Biochemist: What is the target, and where is the site?

Structural biologist: It is an Enterococcus protein containing an HNH endonuclease signature motif. The site is a helical stretch and adjoining loop near the C-terminal end of the sequence used here.

Biochemist: The target sequence is: MDRRGGWNRGKKTGPRKTENRNSLPIGSETVFRGVIHIKTKRGKWEPKHRWLWEQECGPIPDKHIVVFRDGDKNNVVIENLMLVTRHELAILNKKKMLDVPNQYRETAILTGKIMAKSLERGKEIGL

The starting minibinder, 65 residues long, is: SEKPEKFIELLEKMLEKNSFSEGDVEAFFEKIKEYYPKMTPEQKAKLLKIVSEMLKRIFEEEEKQ

This is the structural model for those sequences.
């Protein structure tokens, strides 16, 4: 009966509820669990990389997450951000494709996207 | 002991095929992990471009009819 503790389950250990929206100005930044968060509007803290994506590219589609191309969670610039689907992320994790040096992390992510599509199409085409 | 050029050629051939099985991609990913320490900066950049182009072509094929 072992749960894998050791990573977040969201709300229980997420950013604290805002104290009062007046305690810090909009645009303030903090680090929570190694991820930079920004105060975006009245009493709301968001992961800065997700907020930045939305400013530059529009809403994040359902079942997508924003990841860092180089694996550096502090390098929050739009050029270092990309979308992956939850399905692609599951493949990346199952195949341990992110166990690579940072310079190859983007290549690994893209390869995982290819693998997800090839798996679906390979099954259909004649495996 | 160092054959990143041959590996890159294999990826280029894979790109020309426009068809990638899960086994093909997994095998090349294992080679990426093996060859990375031996690649020049130019080879690393080329690898990224090849993989990016593979992905782009897969999406383009999916959108065609």
């Amino acid at each position: 009966m072992d749960r894998r503790g050791g990573w977040n389950r969201g709300k229980k250990t997420g950013p604290r509820k805002t104290e009062n929206r007046n305690s810090l100005p909009i645009g303030s930044e903090t680090v929570f669990r190694g991820v930079i968060h920004i105060k975006t509007k009245r009493g709301k803290w968001e992961p800065k990389h997700r907020w930045l994506w939305e400013q530059e590219c529009g809403p994040i589609p359902d079942k997508h997450i924003v990841v860092f191309r180089d694996g550096d969670k502090n390098n929050v610039v739009i050029e270092n951000l990309m979308l992956v689907t939850r399905h692609e992320l599951a493949i990346l994790n199952k195949k341990k494709m992110l166990d690579v040096p940072n310079q190859y992390r983007e290549t690994a992510i893209l390869t995982g996207k290819i693998m997800a599509k090839s798996l679906e199409r390979g099954k259909e085409i004649g495996l | 002991s160092e054959k990143p050029e041959k590996f890159i050629e294999l990826l280029e051939k894979m790109l020309e095929k426009n068809s990638f099985s899960e086994g093909d991609v997994e095998a090349f990913f294992e080679k990426i992990k093996e060859y990375y320490p031996k690649m020049t900066p130019e080879q690393k950049a080329k690898l990224l471009k090849i993989v990016s182009e593979m992905l782009k072509r897969i999406f383009e094929e999916e959108e065609k009819q």

Structural biologist: All structures and binding changes here are computed predictions, not laboratory measurements. Each mutant is compared with the parent, the best design so far. The starting binder has no reliable placement on the target.

Biochemist: Could Lys44Trp with Glu62Trp cost the binder some grip?

Structural biologist: Yes, the predicted grip loosens. Both positions lie in binder helix 3, but neither design docks convincingly, so contacts cannot explain the loss.

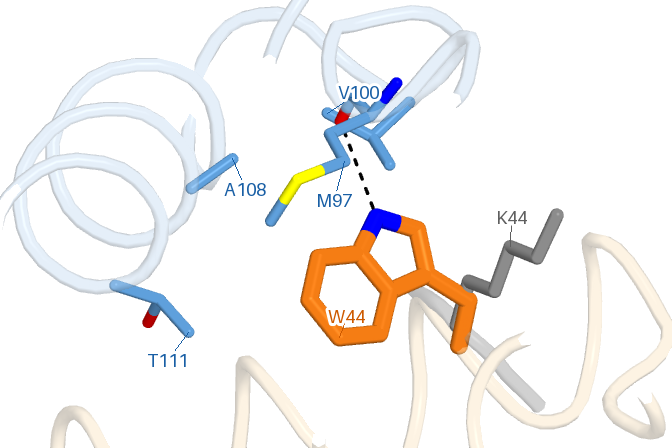
Lys44Trp in superimposed binders, with the old side chain gray, the new one orange, and target Met97, Val100, Ala108 and Thr111 blue. These views use one predicted model apiece and draw its polar contacts as dashes; the text follows the consensus of the predictions, so the two can differ.

Biochemist: Is Phe29Pro with Leu48Asn expected to increase affinity?

Structural biologist: No, a decrease is expected. The placement remains uncertain. Proline may disrupt helix 2, and asparagine removes hydrophobic surface from helix 3, so either could be responsible.

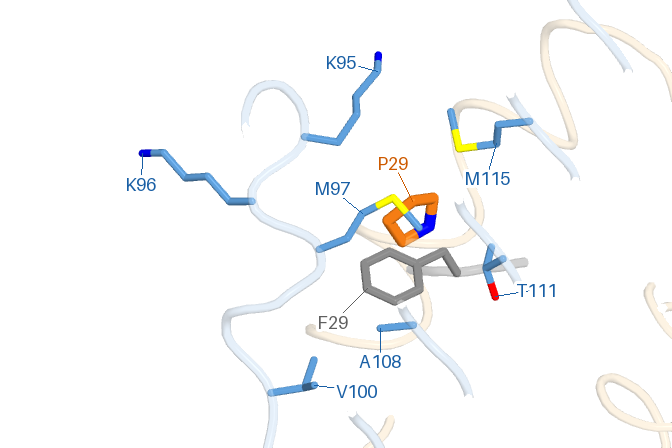
Phe29Pro, with target Met97, Val100, Ala108 and Thr111.

Biochemist: Does Ser21Val help or hurt?

Structural biologist: Neither, in the prediction, so the parent stays. The valine sits in a binder loop and makes no consistent contact with the target.

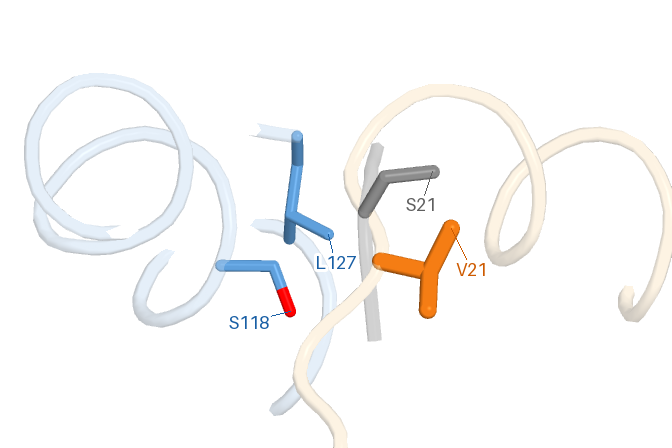
Ser21Val, with target Ser118 and Leu127.

Biochemist: Following Phe29Trp, how does the mutant compare with the parent?

Structural biologist: It is predicted to bind better and becomes the parent. The binder now has a defined placement, with Trp29 in helix 2 resting against target Met97, Val100, Ala108 and Thr111. The larger indole ring probably fills this mostly hydrophobic patch more fully than phenylalanine does.

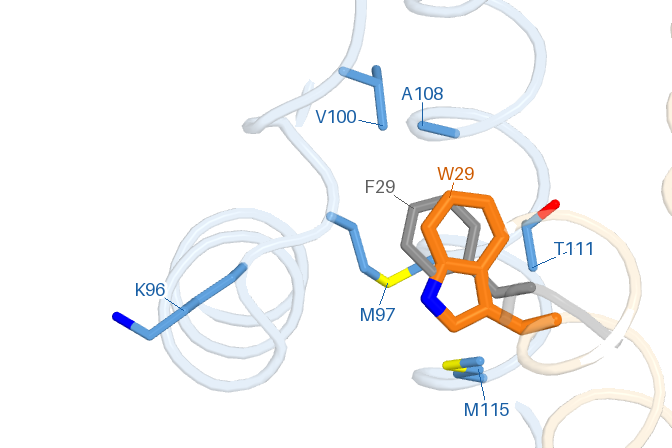
Phe29Trp, with target Met97, Val100, Ala108 and Thr111.

Biochemist: Could Leu48Asn with Leu55Met loosen the hold?

Structural biologist: Yes, the modelled hold loosens greatly. In the parent's helix 3, Leu48 meets target Glu106 and Thr107, while Leu55 meets target Leu110, Lys113 and Ile114. The mutant has no settled placement. Polar asparagine or flexible methionine may fit that surface less snugly.

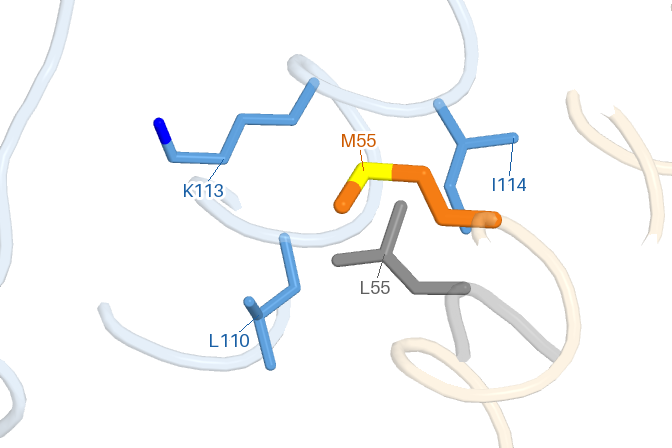
Leu55Met, with target Leu110, Lys113 and Ile114.

Biochemist: Should we expect higher affinity from Ile58Phe with Glu62Tyr?

Structural biologist: No, a large decrease is expected. The parent's Ile58 lies against target Ile114 and Lys117, and its Glu62 forms a salt bridge with that lysine. Docking becomes unreliable, perhaps through aromatic crowding, the lost charge, or both.

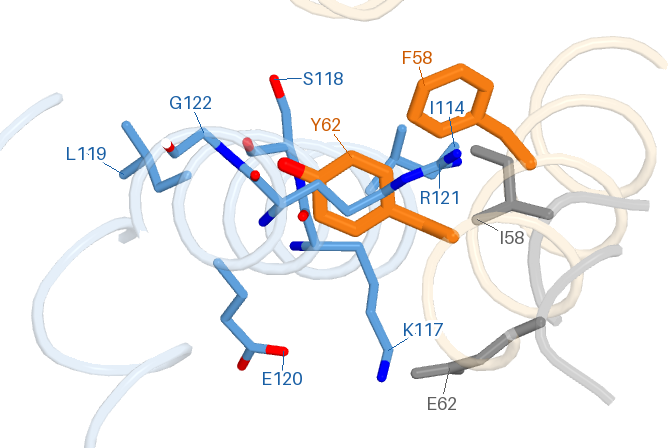
Ile58Phe and Glu62Tyr in superimposed binders, with target Ile114, Lys117 and Arg121.

Biochemist: Do Ser19Glu and Trp29Phe together help or hurt?

Structural biologist: They hurt predicted binding severely. The binder's loop residue Ser19 has no lasting target contact, whereas Trp29 covers the hydrophobic patch, and the placement becomes uncertain again. Given the earlier single substitution at 29, losing tryptophan is the likelier cause.

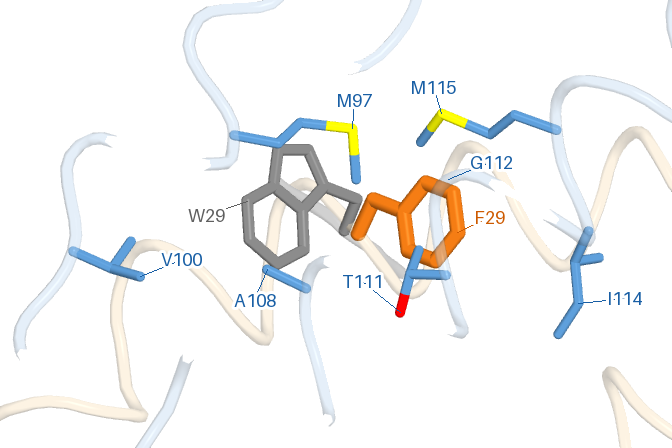
Trp29Phe in superimposed binders, with target Met97, Val100, Ala108 and Thr111.

Biochemist: How does Val51Ala compare with the parent?

Structural biologist: It is predicted to bind far worse. Val51 in helix 3 presses against target Leu110, and with alanine the binder no longer docks clearly. Trimming two methyl groups probably leaves a gap in the hydrophobic packing.

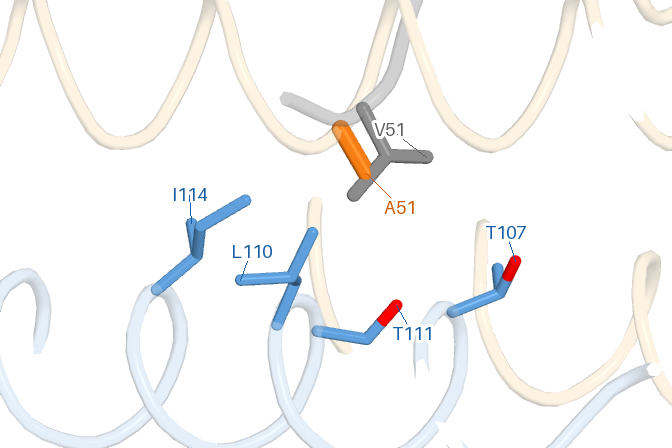
Val51Ala, with target Thr107, Leu110, Thr111 and Ile114.

Biochemist: Could Val25Ile with Glu62Tyr weaken the grip?

Structural biologist: Yes, the computed grip weakens sharply. Val25 in helix 2 nestles against target Ile114 and Met115, where isoleucine may be too large. But tyrosine also removes the charge paired with target Lys117, and the mutant's uncertain placement cannot separate these explanations.

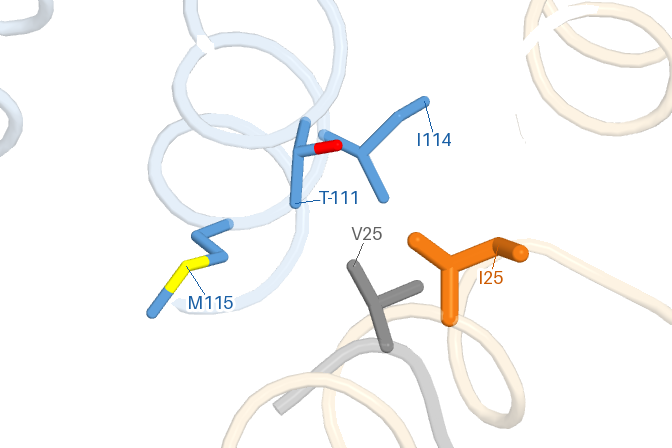
Val25Ile, with target Thr111, Ile114 and Met115.

Biochemist: Is Glu26Val expected to raise affinity?

Structural biologist: No, a steep fall is expected. Glu26 in helix 2 lies against target Lys95 and Met115 and forms a salt bridge with the lysine. Valine is shorter and uncharged, which plausibly explains why the binder loses its defined position.

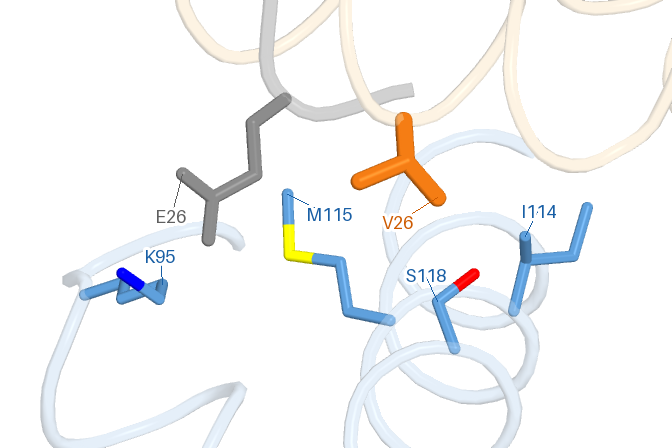
Glu26Val, with target Lys95 and Met115.

Biochemist: Does Leu48Lys help or hurt?

Structural biologist: It hurts predicted binding. The parent's leucine contacts target Glu106 and Thr107. Lysine might seem a natural partner for that glutamate, yet no dependable arrangement emerges, suggesting that nonpolar packing matters more here.

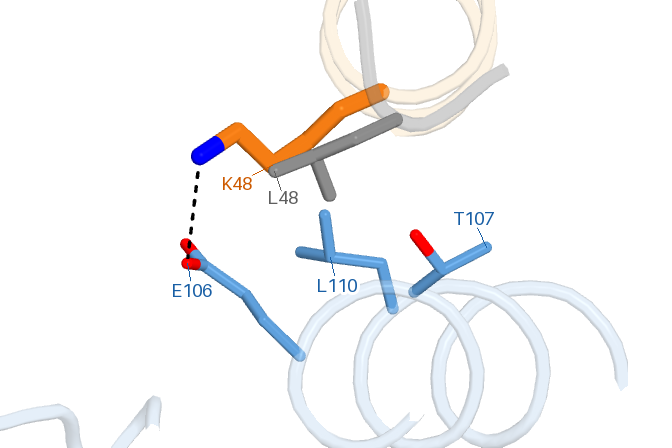
Leu48Lys, with target Glu106, Thr107 and Leu110.

Biochemist: With Val25Gln and Lys44Val, how does binding compare?

Structural biologist: It is modelled as worse than the parent's, and the docking is unresolved. Glutamine may put a polar amide against hydrophobic target Ile114 and Met115, while valine replaces a lysine that leans on target Tyr104. Either could contribute.

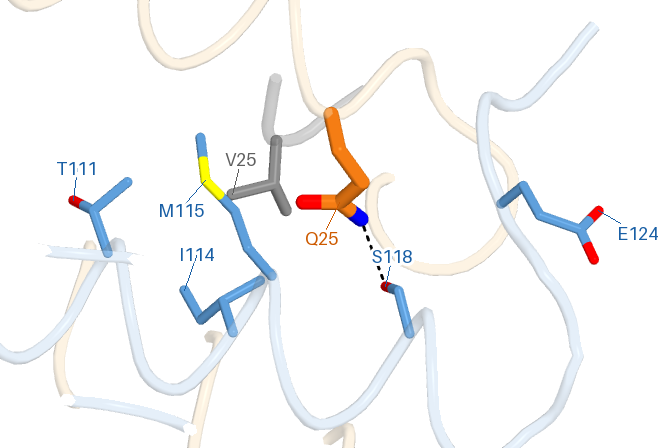
Val25Gln, with target Thr111, Ile114 and Met115.

Biochemist: Could Ser52Trp with Ile58Trp cost some grip?

Structural biologist: Yes, a great deal in the prediction. The parent's Ser52 only grazes target Leu110, while its Ile58 fits against target Ile114 and Lys117. Two bulky rings may keep helix 3 from seating, though the mutant's placement is too uncertain to tell.

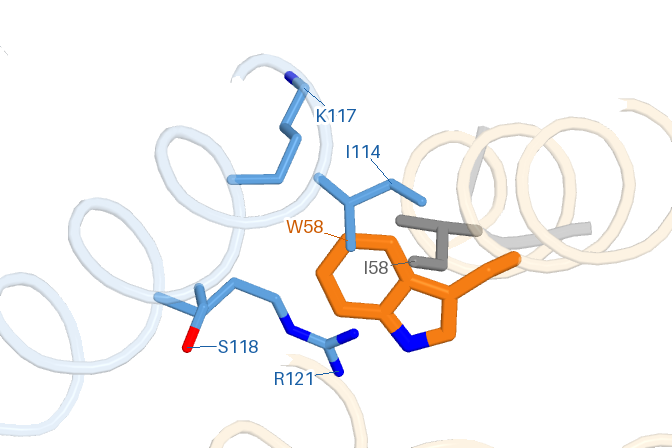
Ile58Trp in superimposed binders, with target Ile114, Lys117, Ser118 and Arg121.

Biochemist: Should Glu26Asp with Leu47Tyr increase affinity?

Structural biologist: No, a large drop is expected, with no clear docking. Aspartate keeps the charge but may not reach target Lys95 as glutamate does. Tyrosine may also crowd the spot where Leu47 in helix 3 meets target Thr107.

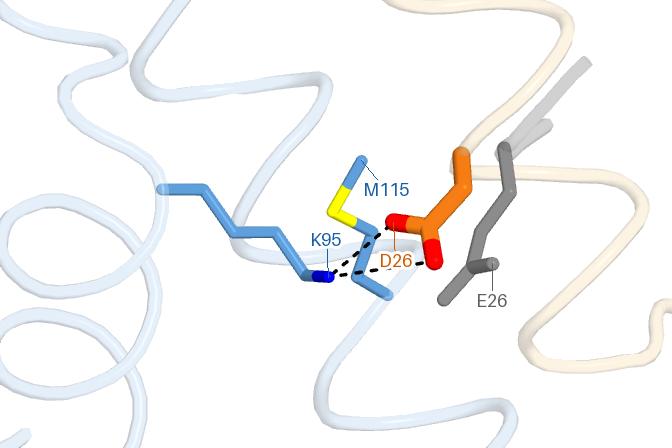
Glu26Asp, with target Lys95 and Met115.

Biochemist: Do Glu22Asp and Lys44Gly help or hurt?

Structural biologist: They help predicted binding greatly, and both join Trp29 in the new parent. In helix 2, Glu22 rests on target Ser118, whereas Asp22 just brushes target Gly126 and Leu127. Gly44 keeps only a trace of the lysine's contact with target Tyr104. The binder shifts, and its Glu26 leaves target Met115. Smaller side chains may permit better seating, but these lighter contacts do not explain the gain or show which substitution matters.

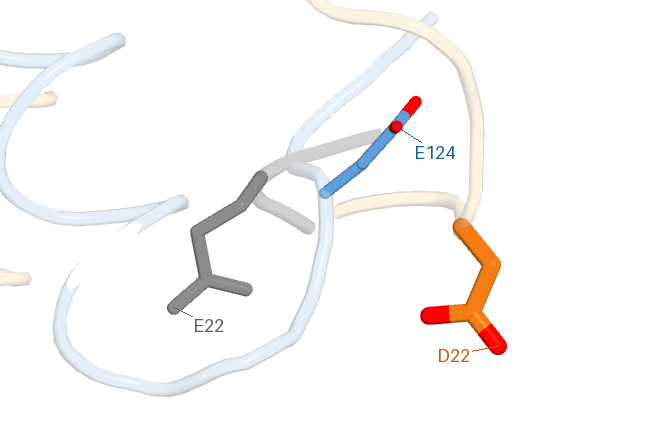
Glu22Asp in superimposed binders, with target Glu124.

Biochemist: Following Tyr36His and Phe59Glu, how does the mutant compare?

Structural biologist: It is predicted to bind better, and both substitutions carry forward. His36 in helix 2 keeps tyrosine's contacts with target Pro101 and Tyr104, including a backbone hydrogen bond to the latter, but loses target Val100. Position 59 in helix 3 skims target Lys117 before and after, while binder Glu62 gains packing against that lysine. Extra negative charge nearby may help, though neither substitution is tested alone.

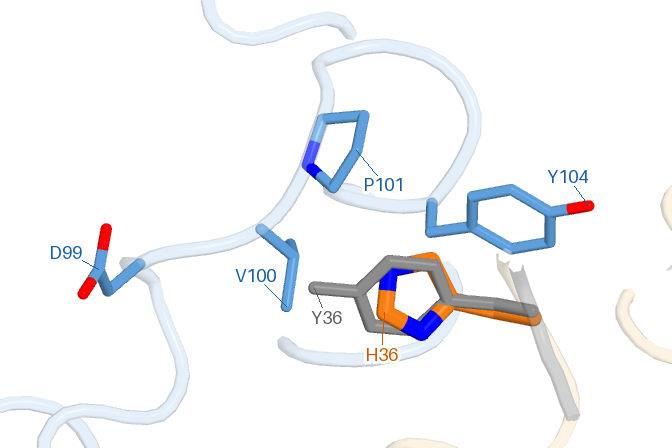
Tyr36His, with target Val100, Pro101 and Tyr104.

Biochemist: Could Glu42Ser with Ser52Lys loosen the hold?

Structural biologist: No, the predicted hold is about the same, so the parent stays. Position 42 in helix 3 makes no regular target contact either way. Lys52 goes beyond serine's light touch, lying against target Leu110 and forming a salt bridge with target Glu106. The cost of ordering and desolvating lysine may offset those contacts.

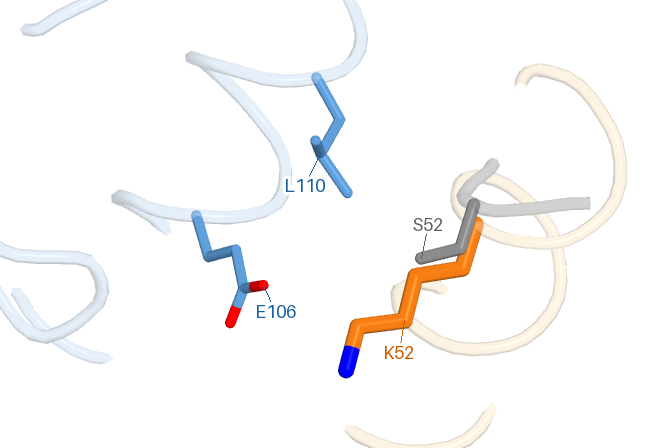
Ser52Lys, with target Glu106 and Leu110.

Biochemist: Is Ile58Ser with Glu59Ala expected to increase affinity?

Structural biologist: No, a large decrease is expected. Ser58 still meets target Lys117 but loses isoleucine's contact with target Ile114. Ala59, like the glutamate, hardly reaches that lysine, and binder Asp22 gains a hydrogen bond to target Ser118. Lost hydrophobic packing is a likely cause, although the missing charge may contribute.

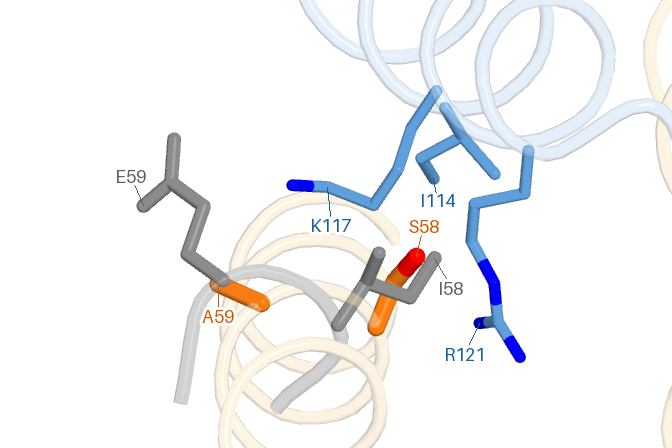
Ile58Ser and Glu59Ala, with target Ile114, Lys117 and Arg121.

Biochemist: Which design is best overall?

Structural biologist: The one carrying Glu22Asp, Phe29Trp, Tyr36His, Lys44Gly and Phe59Glu. It is predicted to bind far better than the start, with a confidently modelled interface. Its sequence is: SEKPEKFIELLEKMLEKNSFSDGDVEAFWEKIKEYHPKMTPEQGAKLLKIVSEMLKRIEEEEEKQ

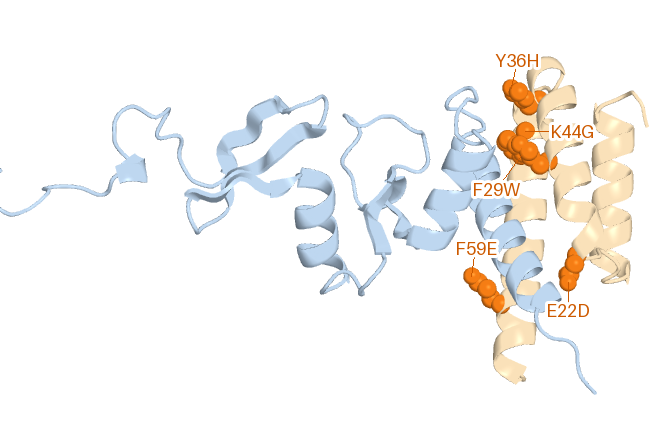
The final complex, with the target pale blue, the binder pale orange, and side chains that differ from the start as orange spheres.

Biochemist: So what does this target want from a binder?

Structural biologist: The predictions favor a closely fitted hydrophobic face on two helices. On binder helix 2, tryptophan at 29 covers target Met97, Val100, Ala108, Thr111 and Met115, supported by Val25, Phe28 and Ile32. On helix 3, the aliphatic Leu47, Leu48, Val51, Leu55 and Ile58 follow the target helix from Glu106 to Lys117.

Around that face, they favor acidic side chains. In the final model, binder Asp22, Glu26 and Glu62 pair with target Arg121, Lys95 and Lys117, respectively. Binder His36 and Met39 meet target Tyr104, with a small glycine at 44, though Asp22, His36, Gly44 and Glu59 improve predictions only within paired substitutions.

The single substitutions argue against shrinking Val51, putting lysine at 48 or replacing Glu26 with valine. The paired ones caution, less decisively, against losing Trp29, changing Val25, placing aromatics at 58 or 62, or reducing Ile58 to a small polar residue.